The target is the flagellar protein FliS from Caulobacterales: MTTTNARAFGAYAAARNLNQNPRDVLAAVHEELYRAIASAKSAHEAGALDQMCRHAARATQILMVLSTSLDFSSAGPDGAMLRRFYRSLLETITEASRRSIISPSYQKSLDLLQPFCKCLRGKE

The starting binder is: MSDKNDFSFINRLIDVMLEQKQFLKEVKEDNGDKEYFLRVKKAVIKYISKAYKKALKKSDKEQKKILEYNYRKFIKDVTELDD

A model of the two together, with the target as the first chain:
């Protein structure tokens, strides 16, 4: 009845229509992205390729939504930099999951995302 | 409500199929390890098949036709990557 990964995307779109607090919705989406990358990393390390592919695909879908669906026009140069950041993560996760060896890029991506998650929740 | 026609879910799944086909092509081209490619391909087909089955349960007659066509094409295209 309640949310799964696909439903987190649906909740984000609905919140935009229902005038929910966009910062909280955006924070939840970034936290879900963080969890997807962390889960993909763990599954890859364990050789659980079914799970790795599912979590990596979820991460890339979130990143595509973030890079293409958000209106960055009011953010100016910061918006362009943020879009480039999401596309860079997308490329990084795709590259990390293409190879059988475990890439340090998974952890690097998590480290880059953590400040965004904290900032969106108003921590720091 | 996000969509009255509910075709957005269908289009999103089709987009995922296209993206995953491209991903598998890159895994094949990037790896000399055929075993990894075959394992990843199996994993992708498994989760796409699961998502497809869920989508069919929510779909009307028209939506099922679109989904079934795209899913069959996806499976055919992915299977042909072994060639």
């Amino acid at each position: 009845m309640t949310t799964t990964n696909a439903r987190a995307f649906g909740a984000y779109a609905a919140a935009r229509n229902l005038n929910q607090n966009p910062r909280d919705v955006l924070a939840a989406v970034h936290e879900e992205l963080y969890r997807a990358i962390a889960s993909a990393k763990s599954a890859h390390e364990a050789g659980a390729l079914d799970q790795m592919c599912r979590h990596a695909a979820r991460a890339t879908q979130i990143l595509m939504v973030l890079s293409t669906s958000l209106d960055f026009s009011s953010a100016g140069p910061d918006g362009a930099m943020l879009r480039r950041f999401y596309r860079s993560l997308l490329e990084t996760i795709t590259e990390a999951s293409r190879r059988s060896i475990i890439s340090p890029s998974y952890q690097k991506s998590l480290d880059l995302l953590q400040p965004f998650c904290k900032c969106l929740r108003g921590k720091e | 409500m996000s969509d009255k026609n509910d075709f957005s879910f269908i289009n999103r799944l089709i987009d995922v199929m296209l993206e995953q086909k491209q991903f598998l092509k890159e895994v094949k081209e990037d790896n000399g390890d055929k075993e990894y490619f075959l394992r990843v391909k199996k994993a992708v087909i498994k989760y796409i098949s699961k998502a497809y089955k869920k989508a069919l349960k929510k779909s009307d007659k028209e939506q099922k036709k679109i989904l079934e066509y795209n899913y069959r094409k996806f499976i055919k295209d992915v299977t042909e990557l072994d060639d």

The site comprises helical residues of FliS around Leu49 to Gln61 and Thr94 to Arg98, together with the loop residues Arg99 and Ser100. The binder's first helix meets target Arg98 through Phe23, Glu26, Val27 and Asp30, while its second lays Tyr36, Arg39, Val40, Ala43 and Tyr47 along the neighbouring surface. All complexes described here are computer models, and every binding outcome is a prediction drawn from them.

The first design, Glu19Lys + Gln20Ile + Arg39Phe, is predicted to impair binding severely. In the parent sequence, Arg39 hydrogen-bonds to the backbone of target Gly47 and rests on Leu49, whereas positions 19 and 20 only graze FliS. Phenylalanine cannot make that bond, but with no reliable placement of the mutant, the cause remains open.

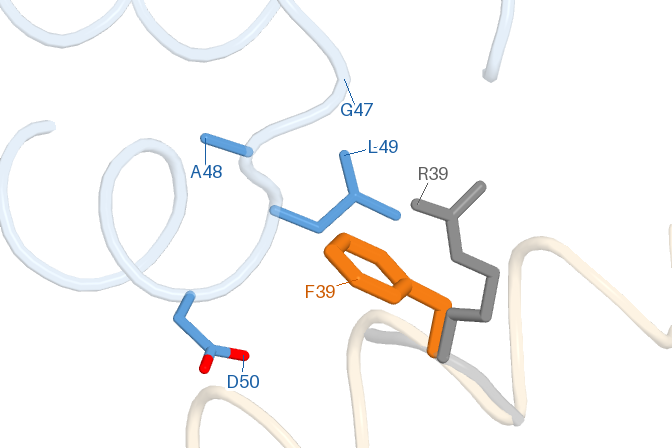
Arg39Phe overlaid on the parent pose near target Gly47 and Leu49, with the old side chain gray, the new one orange and target residues blue. Here and below, any dashes link polar atoms that lie close in one sampled model; only those that persist from model to model count as bonds in the text.

Lys21Ala + Glu26Ser + Asp30Lys is predicted to improve binding and becomes the parent sequence. These first-helix mutations give up the salt bridges from Glu26 to target Arg98 and from Asp30 to Arg98 and Arg99. Instead, Ser26 hydrogen-bonds to Arg98, and both new residues pack against it, although Lys30 brings a like charge close. Position 21 makes no lasting contact. Packing and hydrogen bonding may serve this arginine better than charge pairing, but the contributions cannot be separated.

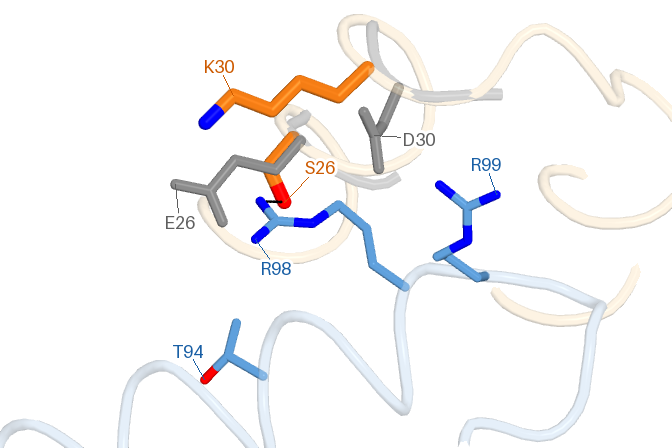
Asp30Lys + Glu26Ser beside target Thr94, Arg98 and Arg99.

Tyr47Phe also improves predicted binding and is carried forward. Both rings lie on target Cys53, Arg54 and Ala57, and binder Ala43 regains a contact with Cys53 lost in the previous step. Only the hydroxyl is removed, suggesting that this patch prefers a wholly nonpolar ring.

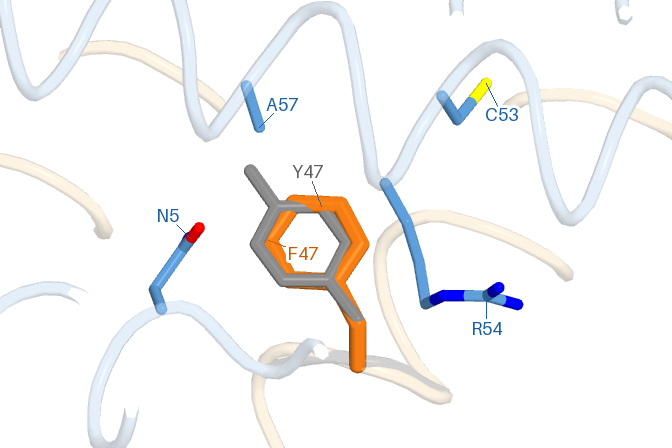
Tyr47Phe near target Cys53, Arg54 and Ala57, with the old binder overlaid on the new pose.

With Ala43Lys + Lys54Glu, predicted binding is greatly impaired, and the binder finds no dependable pose. Its Ala43 had sat against target Asp50 and Cys53, while its Lys54 had no steady partner. A long lysine may not fit where a methyl group did, even beside an aspartate, though the charge reversal at 54 could contribute.

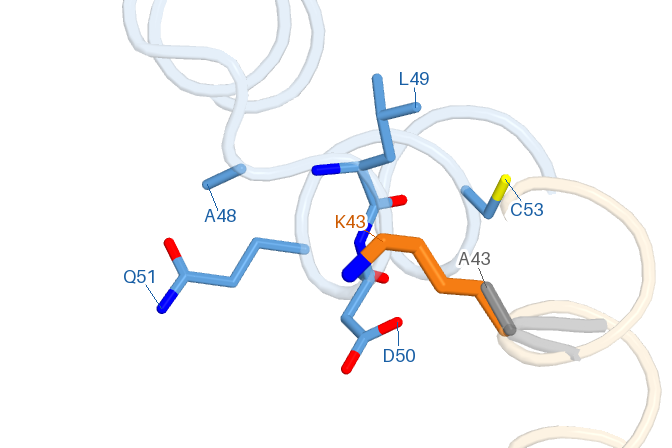
Ala43Lys overlaid on the parent pose near target Leu49, Asp50 and Cys53.

Arg12Tyr + Ala51Glu is predicted to improve binding, and both mutations are retained. Arg12, in the first helix, only brushed target Val65, whereas Tyr12 packs on Asn5 and Gln61. In the second helix, Glu51 comes just within reach of target Arg54. Binder Glu19, Ala43 and Lys46 gain packing on Thr60, Leu49 and Asp50 respectively, while Val40 and Ala43 loosen from Cys53 and Ser26 from Arg98. The ring plausibly extends the interface, although neither mutation is tested alone.

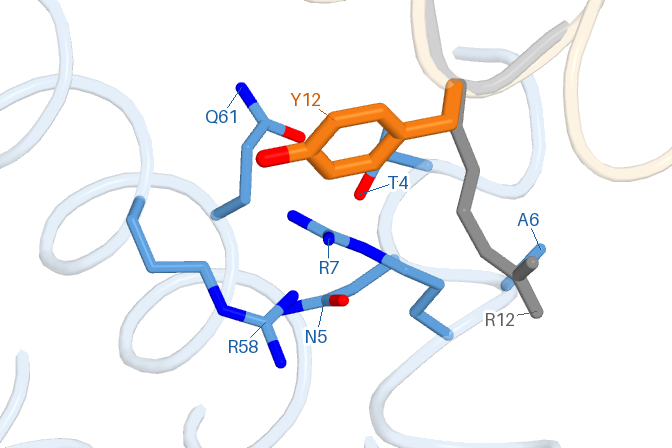
Arg12Tyr near target Asn5 and Gln61, with the old binder overlaid on the new pose.

For Tyr36Leu + Phe47Tyr, the prediction is sharply impaired binding without a trustworthy pose. Tyr36 had packed on target Leu49, Arg98, Arg99 and Ser100 and hydrogen-bonded to the backbone of Ser97 and Arg99. Leucine has neither its reach nor its hydroxyl. Since earlier designs accommodate Tyr47, position 36 is the likelier main cause.

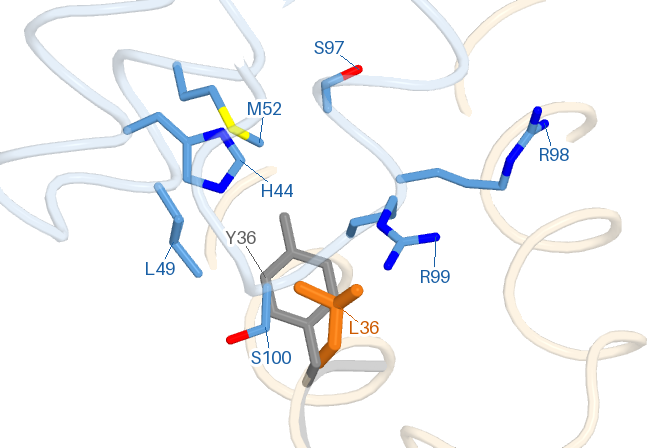
Tyr36Leu overlaid on the parent pose among target Leu49 and Ser97 to Ser100.

Tyr36Gln + Val40Asn is likewise expected to impair binding heavily. The binder adopts a different pose, in which Gln36 skims target Ser69 and Asn40 hydrogen-bonds to and packs on Thr68. Val40 had lightly touched Leu49 and Cys53. Polar amides apparently cannot replace the ring and nonpolar surface at the original site.

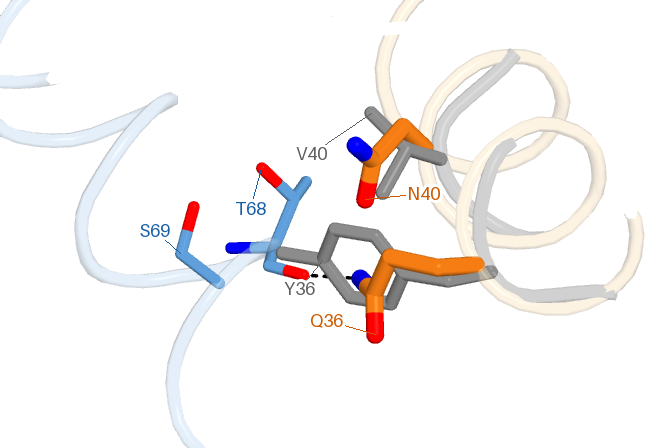
Tyr36Gln + Val40Asn near target Thr68 and Ser69, with the old binder overlaid on the new pose.

Lys34Ile + Lys58Val strongly impairs predicted binding. Neither second-helix position holds a steady target contact before or after, yet the pose shifts and binder Phe9 meets target Ala6. Branched, nonpolar residues may suit this helix less than lysines, but the contacts offer no direct explanation.

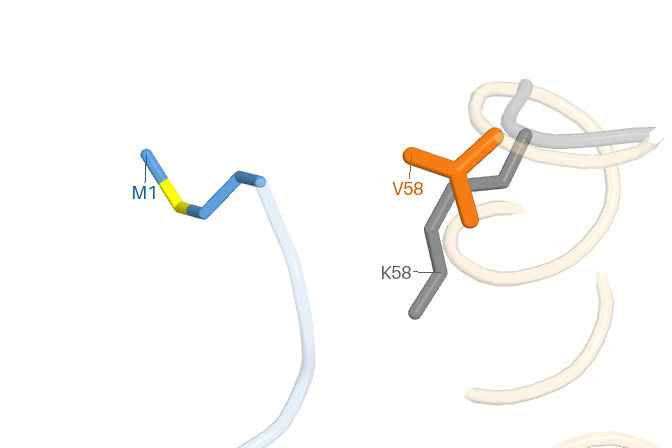
Lys58Val with target Met1.

Asn31Gly leaves predicted binding essentially unchanged and is not kept. In the loop between the binder's helices, Asn31 hydrogen-bonds to the backbone of target Arg98, whereas glycine only grazes Arg98 and Arg99. The bond seems dispensable, or glycine's flexibility compensates for it.

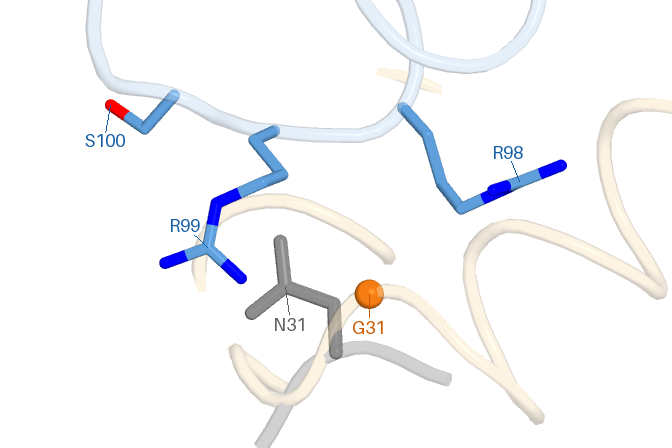
Asn31Gly beside target Arg98, Arg99 and Ser100.

Gly32Asp is predicted to impair binding substantially. Neither residue at this loop position engages FliS consistently, but binder Lys46 loses its packing on target Asp50, and Phe47 on Cys53. The effect appears indirect.

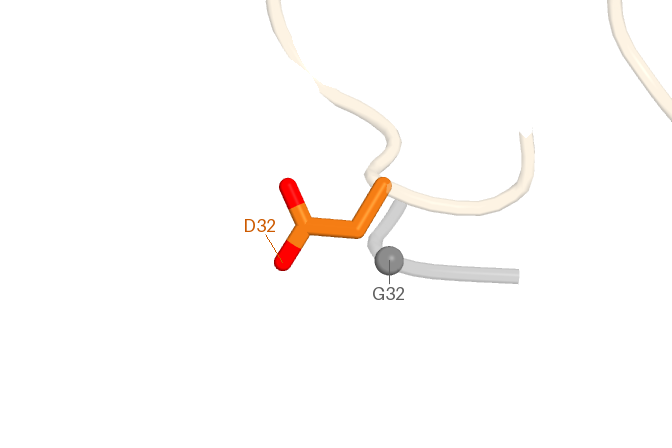
Gly32Asp, with no target residue near enough to draw.

Leu18Asn + Glu19Gln + Gly32Asp has little effect on predicted binding, and the parent sequence stands. Gln19 packs on target Thr60 as Glu19 did, suggesting that this contact needs no charge, while positions 18 and 32 have no steady partner. Asp32 is therefore tolerated in this combination, for reasons the contacts do not reveal.

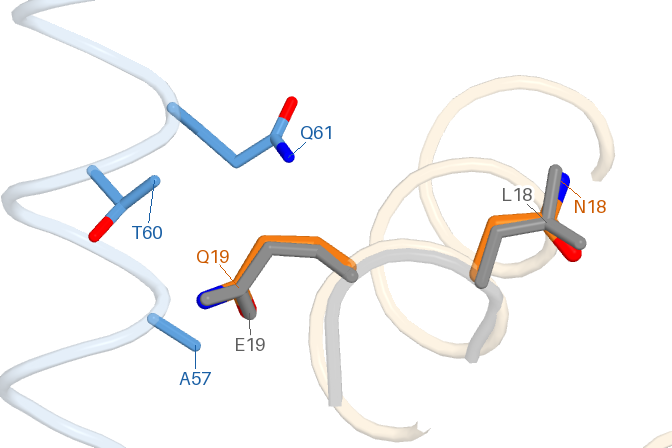
Glu19Gln + Leu18Asn with target Ala57, Thr60 and Gln61.

Asn31Phe + Tyr36Lys greatly impairs modelled binding and yields no credible placement. Both original residues hydrogen-bonded to the target backbone within Ser97 to Arg99. Phenylalanine adds bulk to the binder loop, and lysine replaces a closely packed ring with a positive charge near target arginines. Either could matter, although the result fits the other Tyr36 replacements.

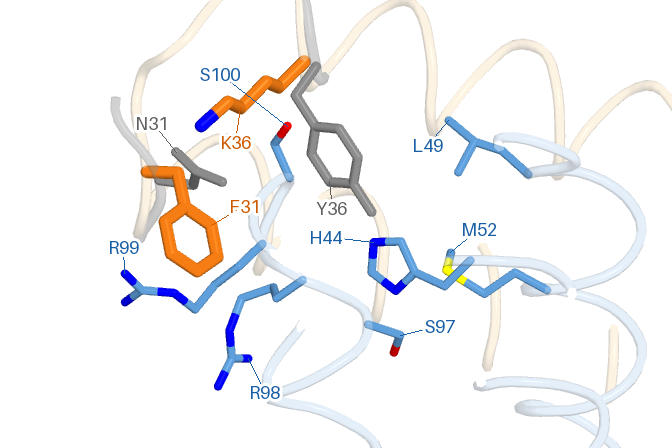
Tyr36Lys + Asn31Phe overlaid on the parent pose near target Leu49 and Ser97 to Ser100.

Asp15Thr + Val16Ser is predicted to impair binding markedly. Ser16 hydrogen-bonds to target Gln61 where valine packed against it, and position 15 trades a glancing contact with Gln61 for one with Met64. Binder Ser26 regains packing on Arg98, but Glu19 loses Thr60 and Phe47 loses Cys53. Nonpolar packing at 16 may thus be worth more than the new bond.

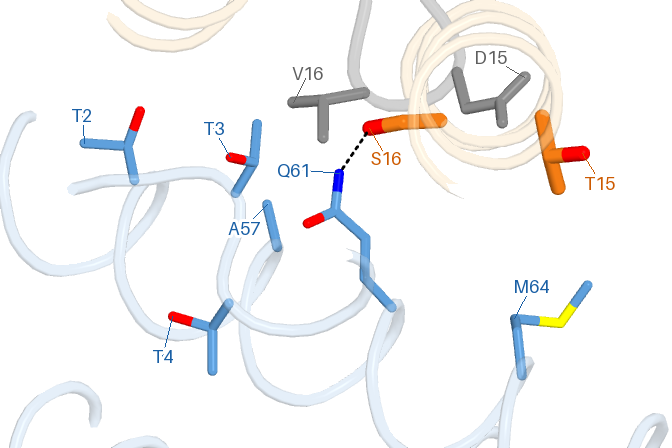
Val16Ser + Asp15Thr near target Ala57, Gln61 and Met64.

Under Arg39Lys + Phe47Glu, predicted binding is badly impaired and the pose becomes uncertain. Arg39 had rested on target Leu49, and Phe47 on Cys53, Arg54 and Ala57. The first exchange preserves charge, so the more probable cause is a carboxylate replacing the ring on a largely nonpolar patch, despite the nearby Arg54.

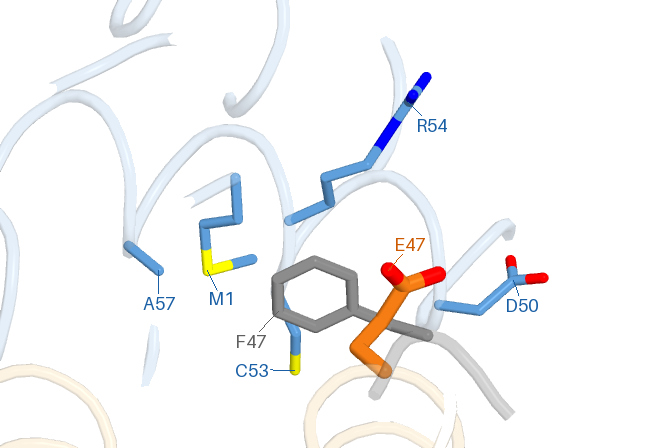
Phe47Glu near target Asp50, Cys53, Arg54 and Ala57.

Lys30Leu is predicted to impair binding considerably. Leucine removes the like charge beside target Arg98 and packs on both Arg98 and Arg99, while binder Lys46 loses its packing on Asp50. The local contacts look favorable and do not account for the result.

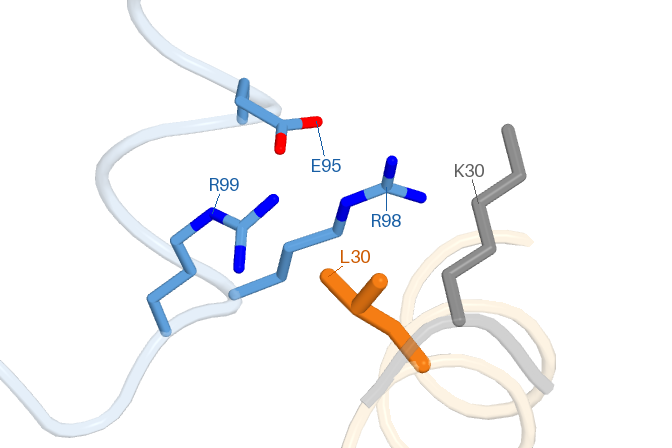
Lys30Leu beside target Glu95, Arg98 and Arg99.

Leu56Tyr produces a large impairment in predicted binding. Neither side chain steadily contacts FliS. The larger ring might disturb the binder's own packing around its second helix, but the interface gives no evidence either way.

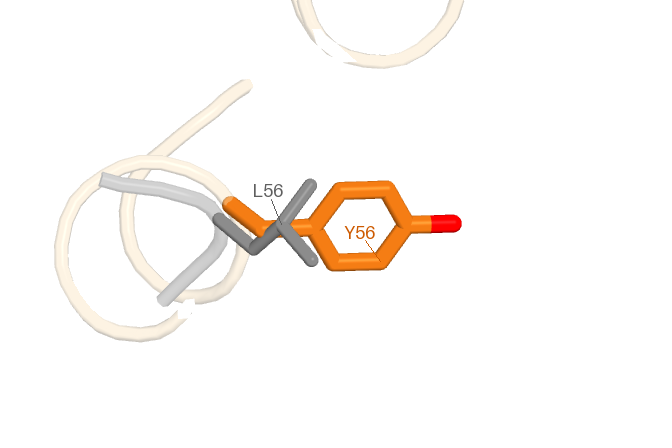
Leu56Tyr with the old binder overlaid on the new pose and no target residue near enough to draw.

The best design carries Arg12Tyr + Lys21Ala + Glu26Ser + Asp30Lys + Tyr47Phe + Ala51Glu. It is predicted to bind far better than the starting binder, through a confidently modelled interface. Its sequence is: MSDKNDFSFINYLIDVMLEQAQFLKSVKEKNGDKEYFLRVKKAVIKFISKEYKKALKKSDKEQKKILEYNYRKFIKDVTELDD

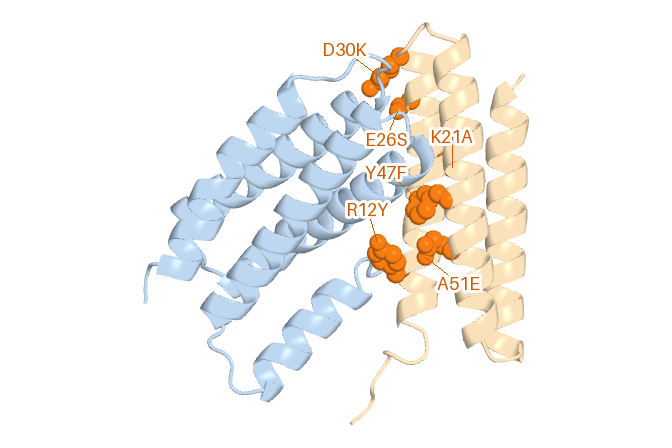
The final complex, with FliS pale blue, the binder pale orange and side chains that differ from the start as orange spheres.

The predictions favor a binder that presents aromatic rings across this site: Tyr36 against target Leu49 and the Ser97 to Ser100 segment, Phe47 on Cys53, Arg54 and Ala57, and probably Tyr12 on Asn5 and Gln61. Of these, only the preference for phenylalanine over tyrosine at 47 is isolated. Target Arg98 is well served by packing from binder Phe23, Val27 and Lys30 and a hydrogen bond from Ser26, without acidic partners. Compact nonpolar residues appear to suit positions 16 and 43, while binder Arg39, Val44 and Lys46 support the second helix through Leu49, Cys53 and a salt bridge to Asp50, respectively. Positions 19 and 31 allow some latitude. The models argue against replacing Tyr36, placing charge at 43 or 47, using leucine at 30, and assuming that positions without target contacts, such as 32 and 56, are free to change.